# An antibody Fv against a bacterial carrier domain-containing protein

The target is a bacterial carrier domain-containing protein, possibly a single domain of it: MIFEKLLTVFREVFLDEDLQIDGSTTAQDIPGWDSFVHVTLMVKVEETFGVQFDDDEIGGLADVGELQQLIAGKLG

The starting Fv, with heavy chain (HC) and light chain (LC) each numbered sequentially: VH: QVQLVQSGAEVKKPGASVKVSCKASGYTFTDFAIHWVRQAPGQGLEWIGKIYPDSGKTHFNQKFEDRATLTVDRSTSTVYMELSSLRSEDTAVYYCAKPYGWGFAYWGQGTTVTVSS VL: DIQMTQSPSSLSASVGDRVTITCRTSGNIGRQLAWYQQKPGKAPKLLIYNADSLADAVPSRFSGSGSGTDYTLTISSLQPEDFATYYCQHSYGRLATFGGGTKVEIK

Modelled complex:
């Protein structure tokens, strides 16, 4: 459930309906994932899941798997 | 209910290898990393590494990179931890754990590995 | 690598006391921090995740606080069942590191 929504968010933000991701995916793996897009991505995630991240949480994420863990912890 | 069930106790000689299993249930197995942690008698907790079950990608504590291997069998929702070239200081209880946010909320029951001559 | 210093290594306290345990890191860990309680012969029990979020079924006398490099676990009124060893743990940089532990003993 979380992953499928997250994949939809990634595809919307990166404008690529065929984008594939997994827990090990990093910013270096997706063309165009710079600091501005990262903030946009996090805002869209917050809206989609009804959660809030602070600046330290946003800046500390290393891969999609960590983002998924953070979302799950906030929903709980 | 999230549950992590580990394989039974092992007794090994120095130089051997050990392989411990961790079977997960009660959640979507491929959604979360599985971590491995050990604790030698009378000592603190020591993180060994983690595996992402969807990709098989691993990250290790540098101390274990040369000797530890993590693998996954997605069809049985099972992670395996193998530690090679065992020494007496590898005697410990080995735990698998599942994260929830930035914490390990679920732990296996532990597997005692004893390395002795 | 991000180093972690947990203090004190042990303390003695009476039932009802306020107990504070600290972890300090060598760099900002983005609140990727947890606290655990461990009793002899048992797996660690998660108390706090995300630096300040109370884990399921954990009594409200436990709380976490902090950000950046300084983090604190507080037990507001120590109970007999709280005598245990406590560990902090960060998850920064796709790695994890545990603190050295704090043994809490009855005075």
């Amino acid at each position: 459930m979380i992953f499928e929504k997250l994949l939809t968010v990634f595809r919307e933000v990166f404008l690529d309906e065929d984008l594939q991701i997994d827990g090990s995916t990093t910013a270096q793996d997706i063309p165009g994932w710079d600091s501005f897009v990262h903030v946009t991505l996090m805002v869209k995630v917050e809206e989609t899941f009804g959660v809030q991240f602070d600046d330290d949480e946003i800046g500390g994420l290393a891969d999609v798997g960590e983002l998924q863990q953070l979302i799950a912890g906030k929903l709980g | 209910q999230v549950q992590l069930v580990q394989s039974g106790a092992e007794v090994k000689k120095p130089g051997a290898s050990v392989k411990v299993s961790c079977k997960a249930s009660g959640y979507t197995f491929t959604d979360f990393a599985i971590h491995w942690v050990r604790q030698a008698p009378g000592q603190g907790l020591e993180w060994i590494g983690k595996i992402y079950p969807d990709s098989g990608k691993t990250h290790f504590n540098q101390k274990f990179e040369d000797r530890a291997t993590l693998t996954v069998d997605r069809s049985t929702s099972t992670v395996y931890m193998e530690l090679s070239s065992l020494r007496s200081e590898d005697t410990a209880v080995y735990y698998c754990a599942k994260p929830y946010g930035w914490g390990f909320a679920y732990w296996g029951q532990g597997t005692t590995v004893t390395v002795s001559s | 690598d991000i180093q972690m210093t947990q203090s004190p290594s042990s303390l003695s306290a009476s039932v009802g006391d306020r107990v504070t345990i600290t972890c300090r890191t060598s760099g900002n860990i983005g609140r990727q921090l947890a606290w655990y309680q461990q009793k002899p012969g048992k797996a660690p029990k998660l108390l706090i995740y995300n630096a300040d979020s109370l884990a399921d079924a954990v009594p409200s006398r436990f709380s976490g606080s902090g950000s950046g490099t300084d983090y604190t676990l507080t037990i507001s009124s120590l109970q007999p069942e709280d005598f245990a060893t406590y560990y902090c743990q960060h998850s920064y940089g796709r790695l994890a590191t545990f603190g050295g532990g704090t043994k809490v003993e009855i005075k």

All the structures and changes in binding below come from prediction, and none has been measured.

## CDR-H2 and CDR-L3

The first mutant is HC Asp54→His. The aspartate rests against target Asp22, despite their shared charge, and hydrogen-bonds to the backbone of target Gly23. Predicted affinity falls, and the starting design remains the incumbent. The mutant has no reliable docked structure, so the cause is uncertain, but removing a like charge is evidently not enough if the replacement is a ring that may fit poorly.

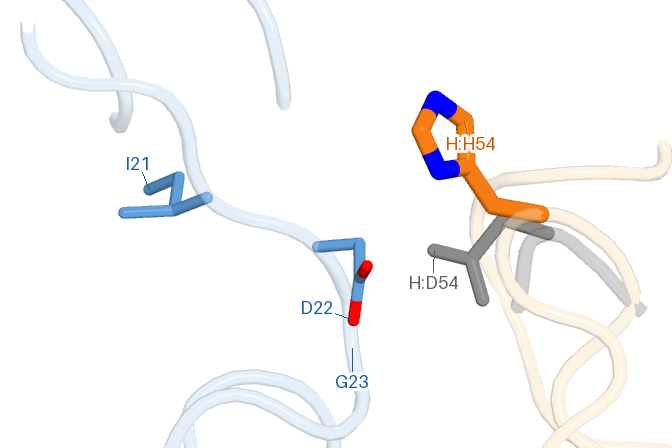
HC Asp54→His beside target Ile21, Asp22 and Gly23, with the old side chain in gray, the new one in orange and target residues in blue. These views use one predicted model apiece and draw its polar contacts as dashes; the text goes by what most predictions agree on, which may be fewer bonds.

LC Arg94→Tyr changes a CDR-L3 residue that lies against target Ala62 and Asp63 and makes a backbone hydrogen bond to target Glu66. This mutant underperforms badly in silico, and its position on the target is unresolved. A flexible, positive side chain plausibly suits this acidic patch better than a stiff, neutral ring.

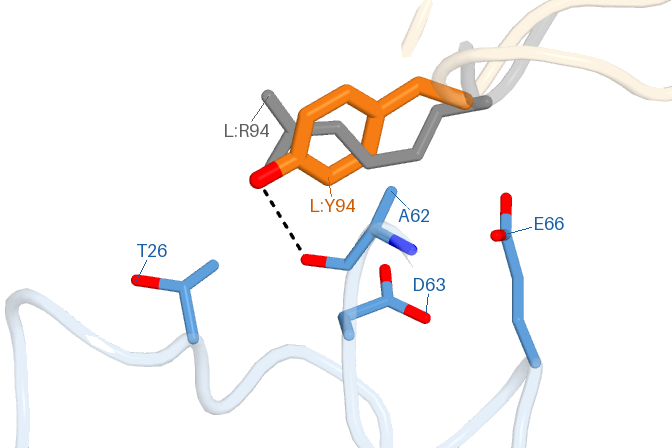
LC Arg94→Tyr with target Thr26, Ala62, Asp63 and Glu66.

The next mutant combines HC Tyr52→Phe, HC Ser55→Leu, HC Gly101→Ser and LC Arg94→Gln. HC Tyr52 lies over target Gly23, Ser24 and Asp63, hydrogen-bonding to Asp63, while HC Ser55 bonds to target Ser24. The backbone of HC Gly101 bonds to target Gln69, and LC Arg94 sits as before. The calculation strongly disfavors the combination and finds no dependable binding mode. Lost hydroxyls, a lost charge or a crowded glycine site could each be responsible.

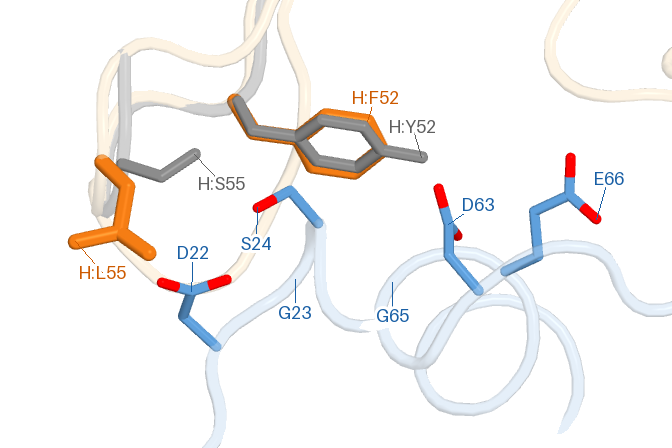
HC Tyr52→Phe and HC Ser55→Leu, laid onto the earlier design's pose, with target Asp22, Gly23, Ser24, Asp63, Gly65 and Glu66.

## Position 32 in each chain

HC Phe32→Glu replaces a CDR-H1 ring that leans on target Gln69 and Ala72. The mutation is predicted to impair binding. The glutamate finds no lasting partner, HC Tyr100 leaves target Gly73, and HC Gly101 loses its bond to the main chain of target Gln69. The ring probably supplies nonpolar cover for this helix and helps position CDR-H3, which a carboxylate would do poorly.

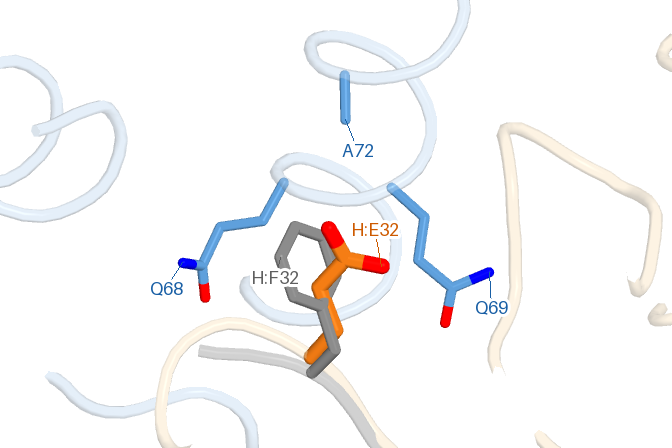
HC Phe32→Glu with target Gln68, Gln69 and Ala72.

In CDR-L1, LC Gln32→His alters a residue that hydrogen-bonds to the backbone of target Gly60. Predicted affinity falls sharply, and the complex cannot be modelled with confidence. Histidine also makes hydrogen bonds, but it is shorter and stiffer and may not present a donor in the same place.

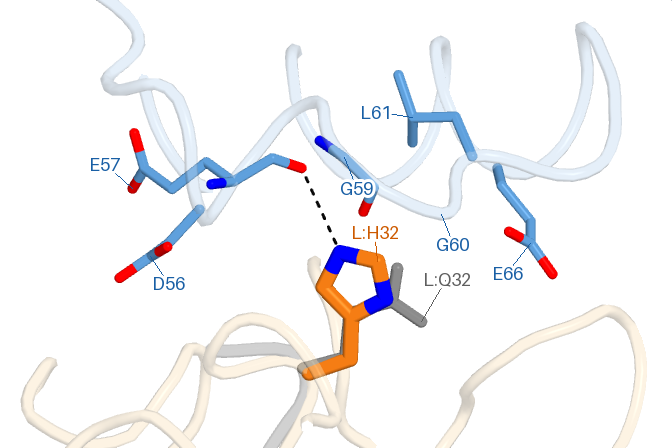
LC Gln32→His with target Asp56, Glu57, Gly59, Gly60, Leu61 and Glu66.

HC Phe32→Tyr adds a hydroxyl to the ring that meets target Gln69 and Ala72. The mutant underperforms by a wide margin in silico, with no trustworthy pose. Both substitutions here bring polar atoms into what may be a snug, nonpolar site, although the contacts do not explain why the more conservative one costs more.

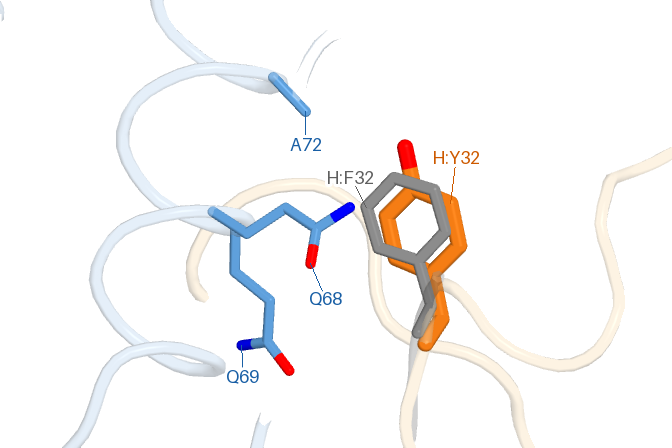
HC Phe32→Tyr with target Gln68, Gln69 and Ala72.

## The LC framework beside target Gly73

LC Tyr49→Pro removes a framework ring that covers target Gly73 and hydrogen-bonds to its backbone. Predicted affinity is essentially unchanged, and the incumbent stays. Proline makes no persistent contact with the target, and HC Gly101 loses its bond to the main chain of target Gln69. Apparently the tyrosine contributes little that the complex cannot spare.

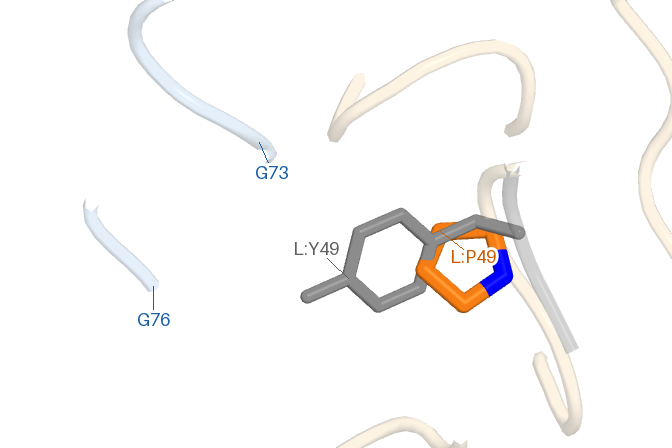
LC Tyr49→Pro with target Gly73 and Gly76.

LC Tyr49→Trp puts a larger ring in place of the same tyrosine over target Gly73. This mutant outperforms the starting design in silico and becomes the incumbent. The indole touches target Lys74 as well as Gly73, and LC Asn50 gains a hydrogen bond to target Glu57, while LC Arg94 loses its backbone bond to target Glu66. A glycine leaves the helix surface exposed, and tryptophan may cover enough of it to add something that tyrosine does not.

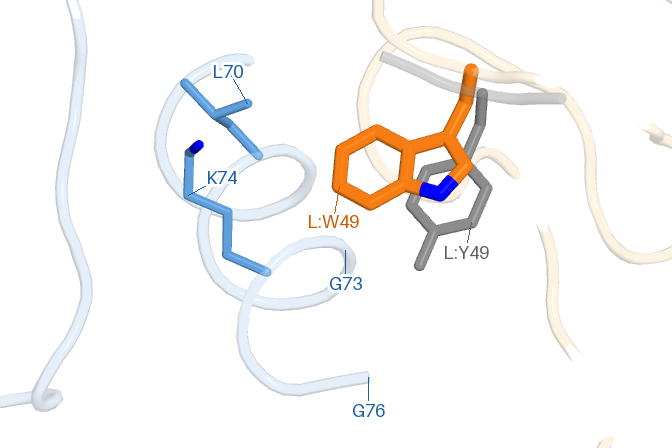
LC Tyr49→Trp with target Leu70, Gly73, Lys74 and Gly76.

## The polar rim

With LC Trp49 carried forward, the next mutant has HC Asp31→Leu, Tyr52→Arg, Asp54→Met and Gly101→Val. In the incumbent, these HC residues hydrogen-bond to target Gln68, Asp63, Gly23 and Gln69, respectively. The set is predicted to impair binding severely, and no convincing complex emerges. Leucine and methionine cannot make the aspartates' side-chain bonds, and valine may crowd the helix, but the effects cannot be separated.

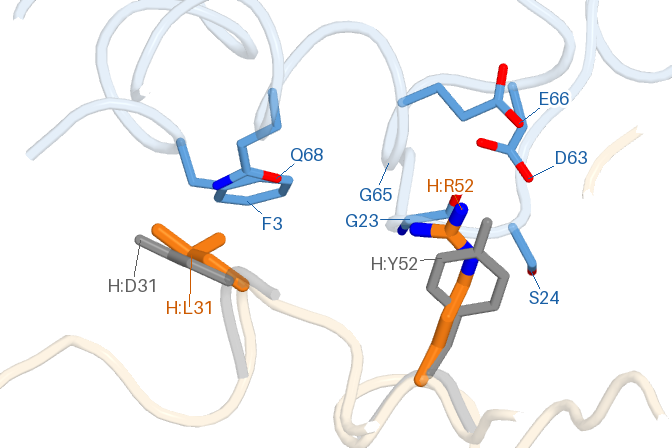
HC Tyr52→Arg and HC Asp31→Leu, laid onto the earlier design's pose, with target Phe3, Gly23, Ser24, Asp63, Gly65, Glu66 and Gln68.

LC Asn50→Asp changes the CDR-L2 amide that now bonds to target Glu57. The calculation heavily disfavors it and leaves the docking uncertain. Since the shape hardly changes, charge is the likely cause: a hydrogen-bond donor becomes a carboxylate facing another carboxylate.

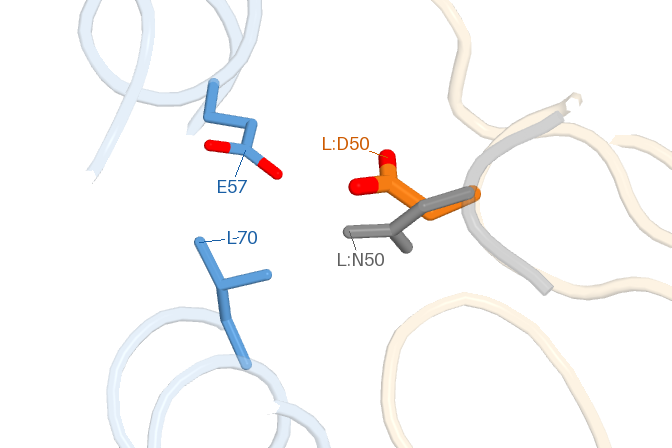
LC Asn50→Asp with target Glu57 and Leu70.

HC Asp31→Asn, HC Tyr52→Phe and HC Asp54→Tyr come together with LC Gly30→Ala. The original HC residues bond to target Gln68, Asp63 and Gly23, and LC Gly30 just grazes target Asp56. Predicted affinity falls steeply, with no well-defined pose. The mutant again lacks the HC Tyr52 hydroxyl and again has a ring at HC 54, so both are suspects, though neither is tested alone here.

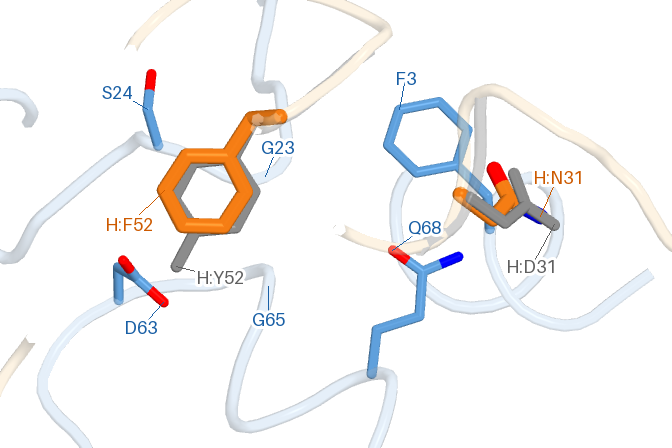
HC Tyr52→Phe and HC Asp31→Asn, laid onto the earlier design's pose, with target Phe3, Gly23, Ser24, Asp63, Gly65 and Gln68.

## CDR-H3 and the surrounding loops

HC Trp102→Phe shrinks the CDR-H3 ring that sits against target Leu61 and Glu66. The mutation is predicted to improve binding, and this mutant takes over as the incumbent. Phenylalanine keeps those contacts and adds target Leu70. LC Arg31 now touches target Asp56 and LC Arg94 recovers its bond to target Glu66, while LC Trp49 slips off target Lys74. The smaller ring probably settles more easily against the leucines, letting the neighboring loops close in.

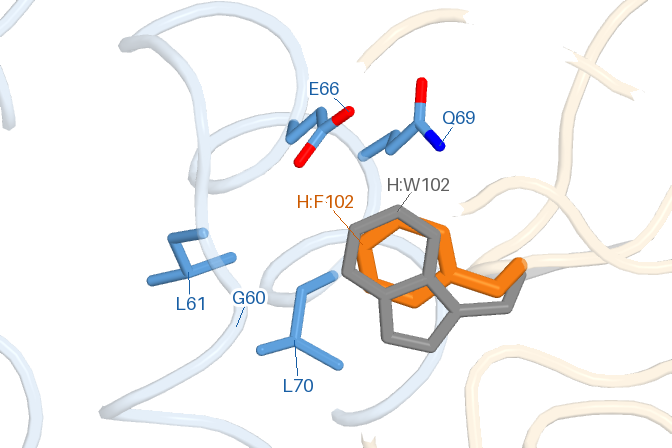
HC Trp102→Phe with target Gly60, Leu61, Glu66, Gln69 and Leu70.

On this background come HC Thr28→Arg, HC Tyr52→Val, LC Gly30→Asn and LC Tyr92→His. HC Thr28 touches target Met1, and HC Tyr52 spans target Gly23, Ser24 and Asp63. LC Gly30 only brushes target Asp56 and Glu57, as LC Tyr92 does target Gly60. The mutant greatly underperforms in silico and cannot be placed reliably. Valine gives up both the ring and the hydroxyl of HC Tyr52, a plausible cause, but the other mutations may contribute.

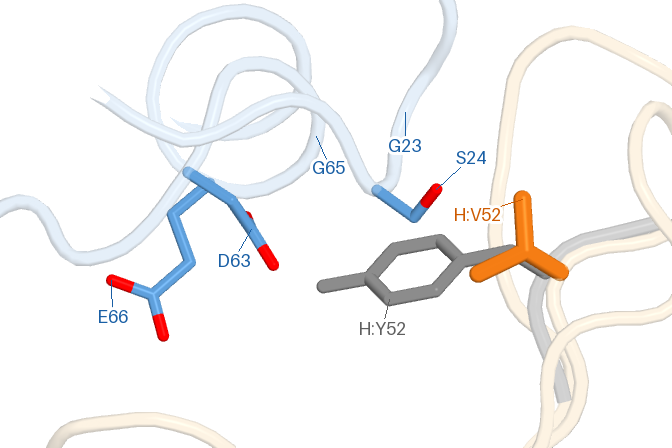
HC Tyr52→Val, laid onto the earlier design's pose, with target Gly23, Ser24, Asp63, Gly65 and Glu66.

Another mutant joins HC Lys57→Leu, HC Gly101→Pro, HC Phe102→Leu and LC Arg31→His. HC Lys57 rests on target Ser24, HC Gly101 bonds to target Gln69, and HC Phe102 meets target Leu61, Glu66 and Leu70. LC Arg31 forms a salt bridge with target Asp54 and touches Asp56. Predicted affinity falls a long way, and the binding mode is unclear. Proline has no backbone NH to donate, leucine offers less surface, and histidine is mostly uncharged, so several explanations are possible.

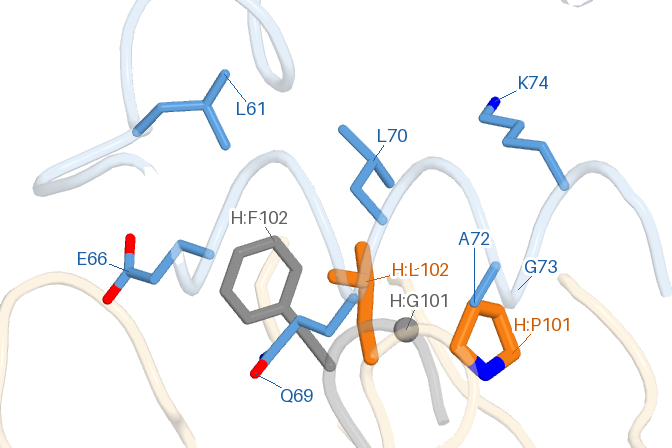
HC Phe102→Leu and HC Gly101→Pro, laid onto the earlier design's pose, with target Leu61, Glu66, Gln69, Leu70, Ala72, Gly73 and Lys74.

HC Gly101→Tyr changes only the glycine whose backbone bonds to target Gln69. It is strongly disfavored by the calculation, which settles on no credible pose. The loop probably runs too close to the helix to admit a side chain, or needs a conformation that favors glycine. Either would also fit the mutants with serine, valine and proline here.

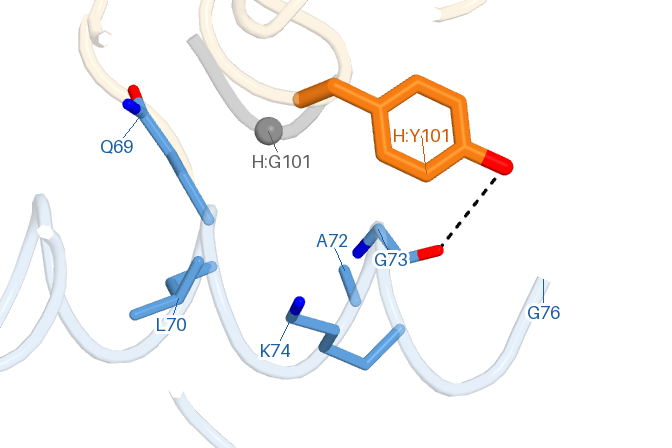
HC Gly101→Tyr with target Gln69, Leu70, Ala72, Gly73, Lys74 and Gly76.

Next are HC Asp54→Glu, HC Tyr100→Trp, LC Asn50→Gln and LC Tyr92→Arg. HC Asp54 sits against target Asp22 and bonds to Gly23, while HC Tyr100 lies on target Gly73. LC Asn50 bonds to target Glu57, and LC Tyr92 makes only glancing contact with target Gly60. Predicted affinity rises substantially, making this mutant the incumbent.

HC Trp100 lies across target Ala72 and Gly76, bonding to the backbone of Ala72 and, through its own backbone, to target Gln69. LC Arg92 rests on target Gly60 and bonds to the backbone of Gly59. LC Gln50 moves to target Gly73, and HC Glu54 still touches target Asp22 but gives up the Gly23 bond. HC Phe102 gains packing and a backbone bond with target Gln69. CDR-H1 shifts, with HC Asp31 reaching target Phe3 and packing less on Gln68, and HC Phe32 leaving target Gln69 and Ala72. The indole and the arginine may help by reaching exposed target backbone, but no single mutation can be given the credit.

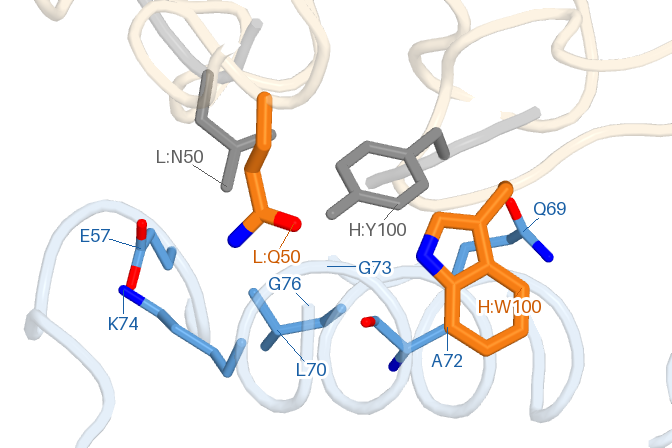
HC Tyr100→Trp and LC Asn50→Gln with target Glu57, Gln69, Leu70, Ala72, Gly73, Lys74 and Gly76.

## The assembled interface

That mutant is the best design overall and far outperforms the starting Fv in silico. It carries HC Glu54, Trp100 and Phe102 with LC Trp49, Gln50 and Arg92. In its confidently modelled interface, LC Arg31 pairs with target Glu57, LC Gln32 bonds to target Glu66, and HC Phe32 rests on target Gln68.

Its sequence is: VH: QVQLVQSGAEVKKPGASVKVSCKASGYTFTDFAIHWVRQAPGQGLEWIGKIYPESGKTHFNQKFEDRATLTVDRSTSTVYMELSSLRSEDTAVYYCAKPWGFGFAYWGQGTTVTVSS VL: DIQMTQSPSSLSASVGDRVTITCRTSGNIGRQLAWYQQKPGKAPKLLIWQADSLADAVPSRFSGSGSGTDYTLTISSLQPEDFATYYCQHSRGRLATFGGGTKVEIK

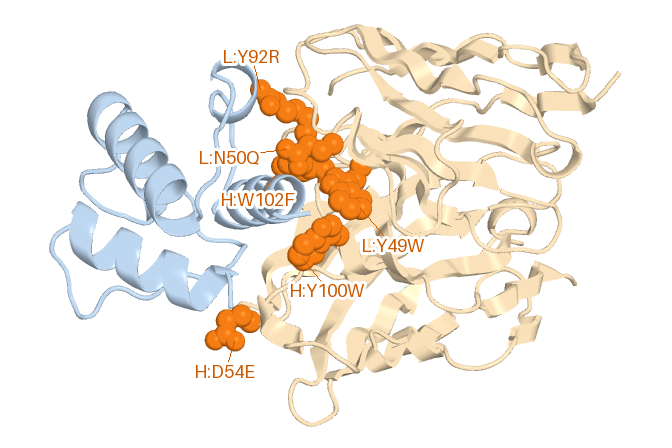
The whole final complex, with the target in pale blue, the binder in pale orange and side chains that differ from the start as orange spheres.

## What this target wants

Along the target helix from Glu66 to Lys74, the predictions favor aromatic side chains matched to the available space. Phenylalanine suits HC 102, near target Leu70, and tryptophan suits LC 49, over target Gly73. Tryptophan at HC 100 is supported only as part of a combination. HC 101 is best left as glycine, with its backbone against target Gln69, and HC 32 as phenylalanine.

Around the target's acidic residues and exposed loop backbone, the predictions favor positive charges and hydrogen-bond donors. LC Arg94 and Gln32 have support from single mutants. LC Arg31, LC Arg92 and HC Tyr52, which bonds to target Asp63, belong to the best design but are varied only in company. LC 50 accommodates a neutral amide, and HC 54 an acidic side chain despite the nearby target Asp22.

The predictions argue against a carboxylate at LC 50, glutamate or tyrosine at HC 32, added bulk at HC 101, and rings at HC 54, LC 32 or LC 94.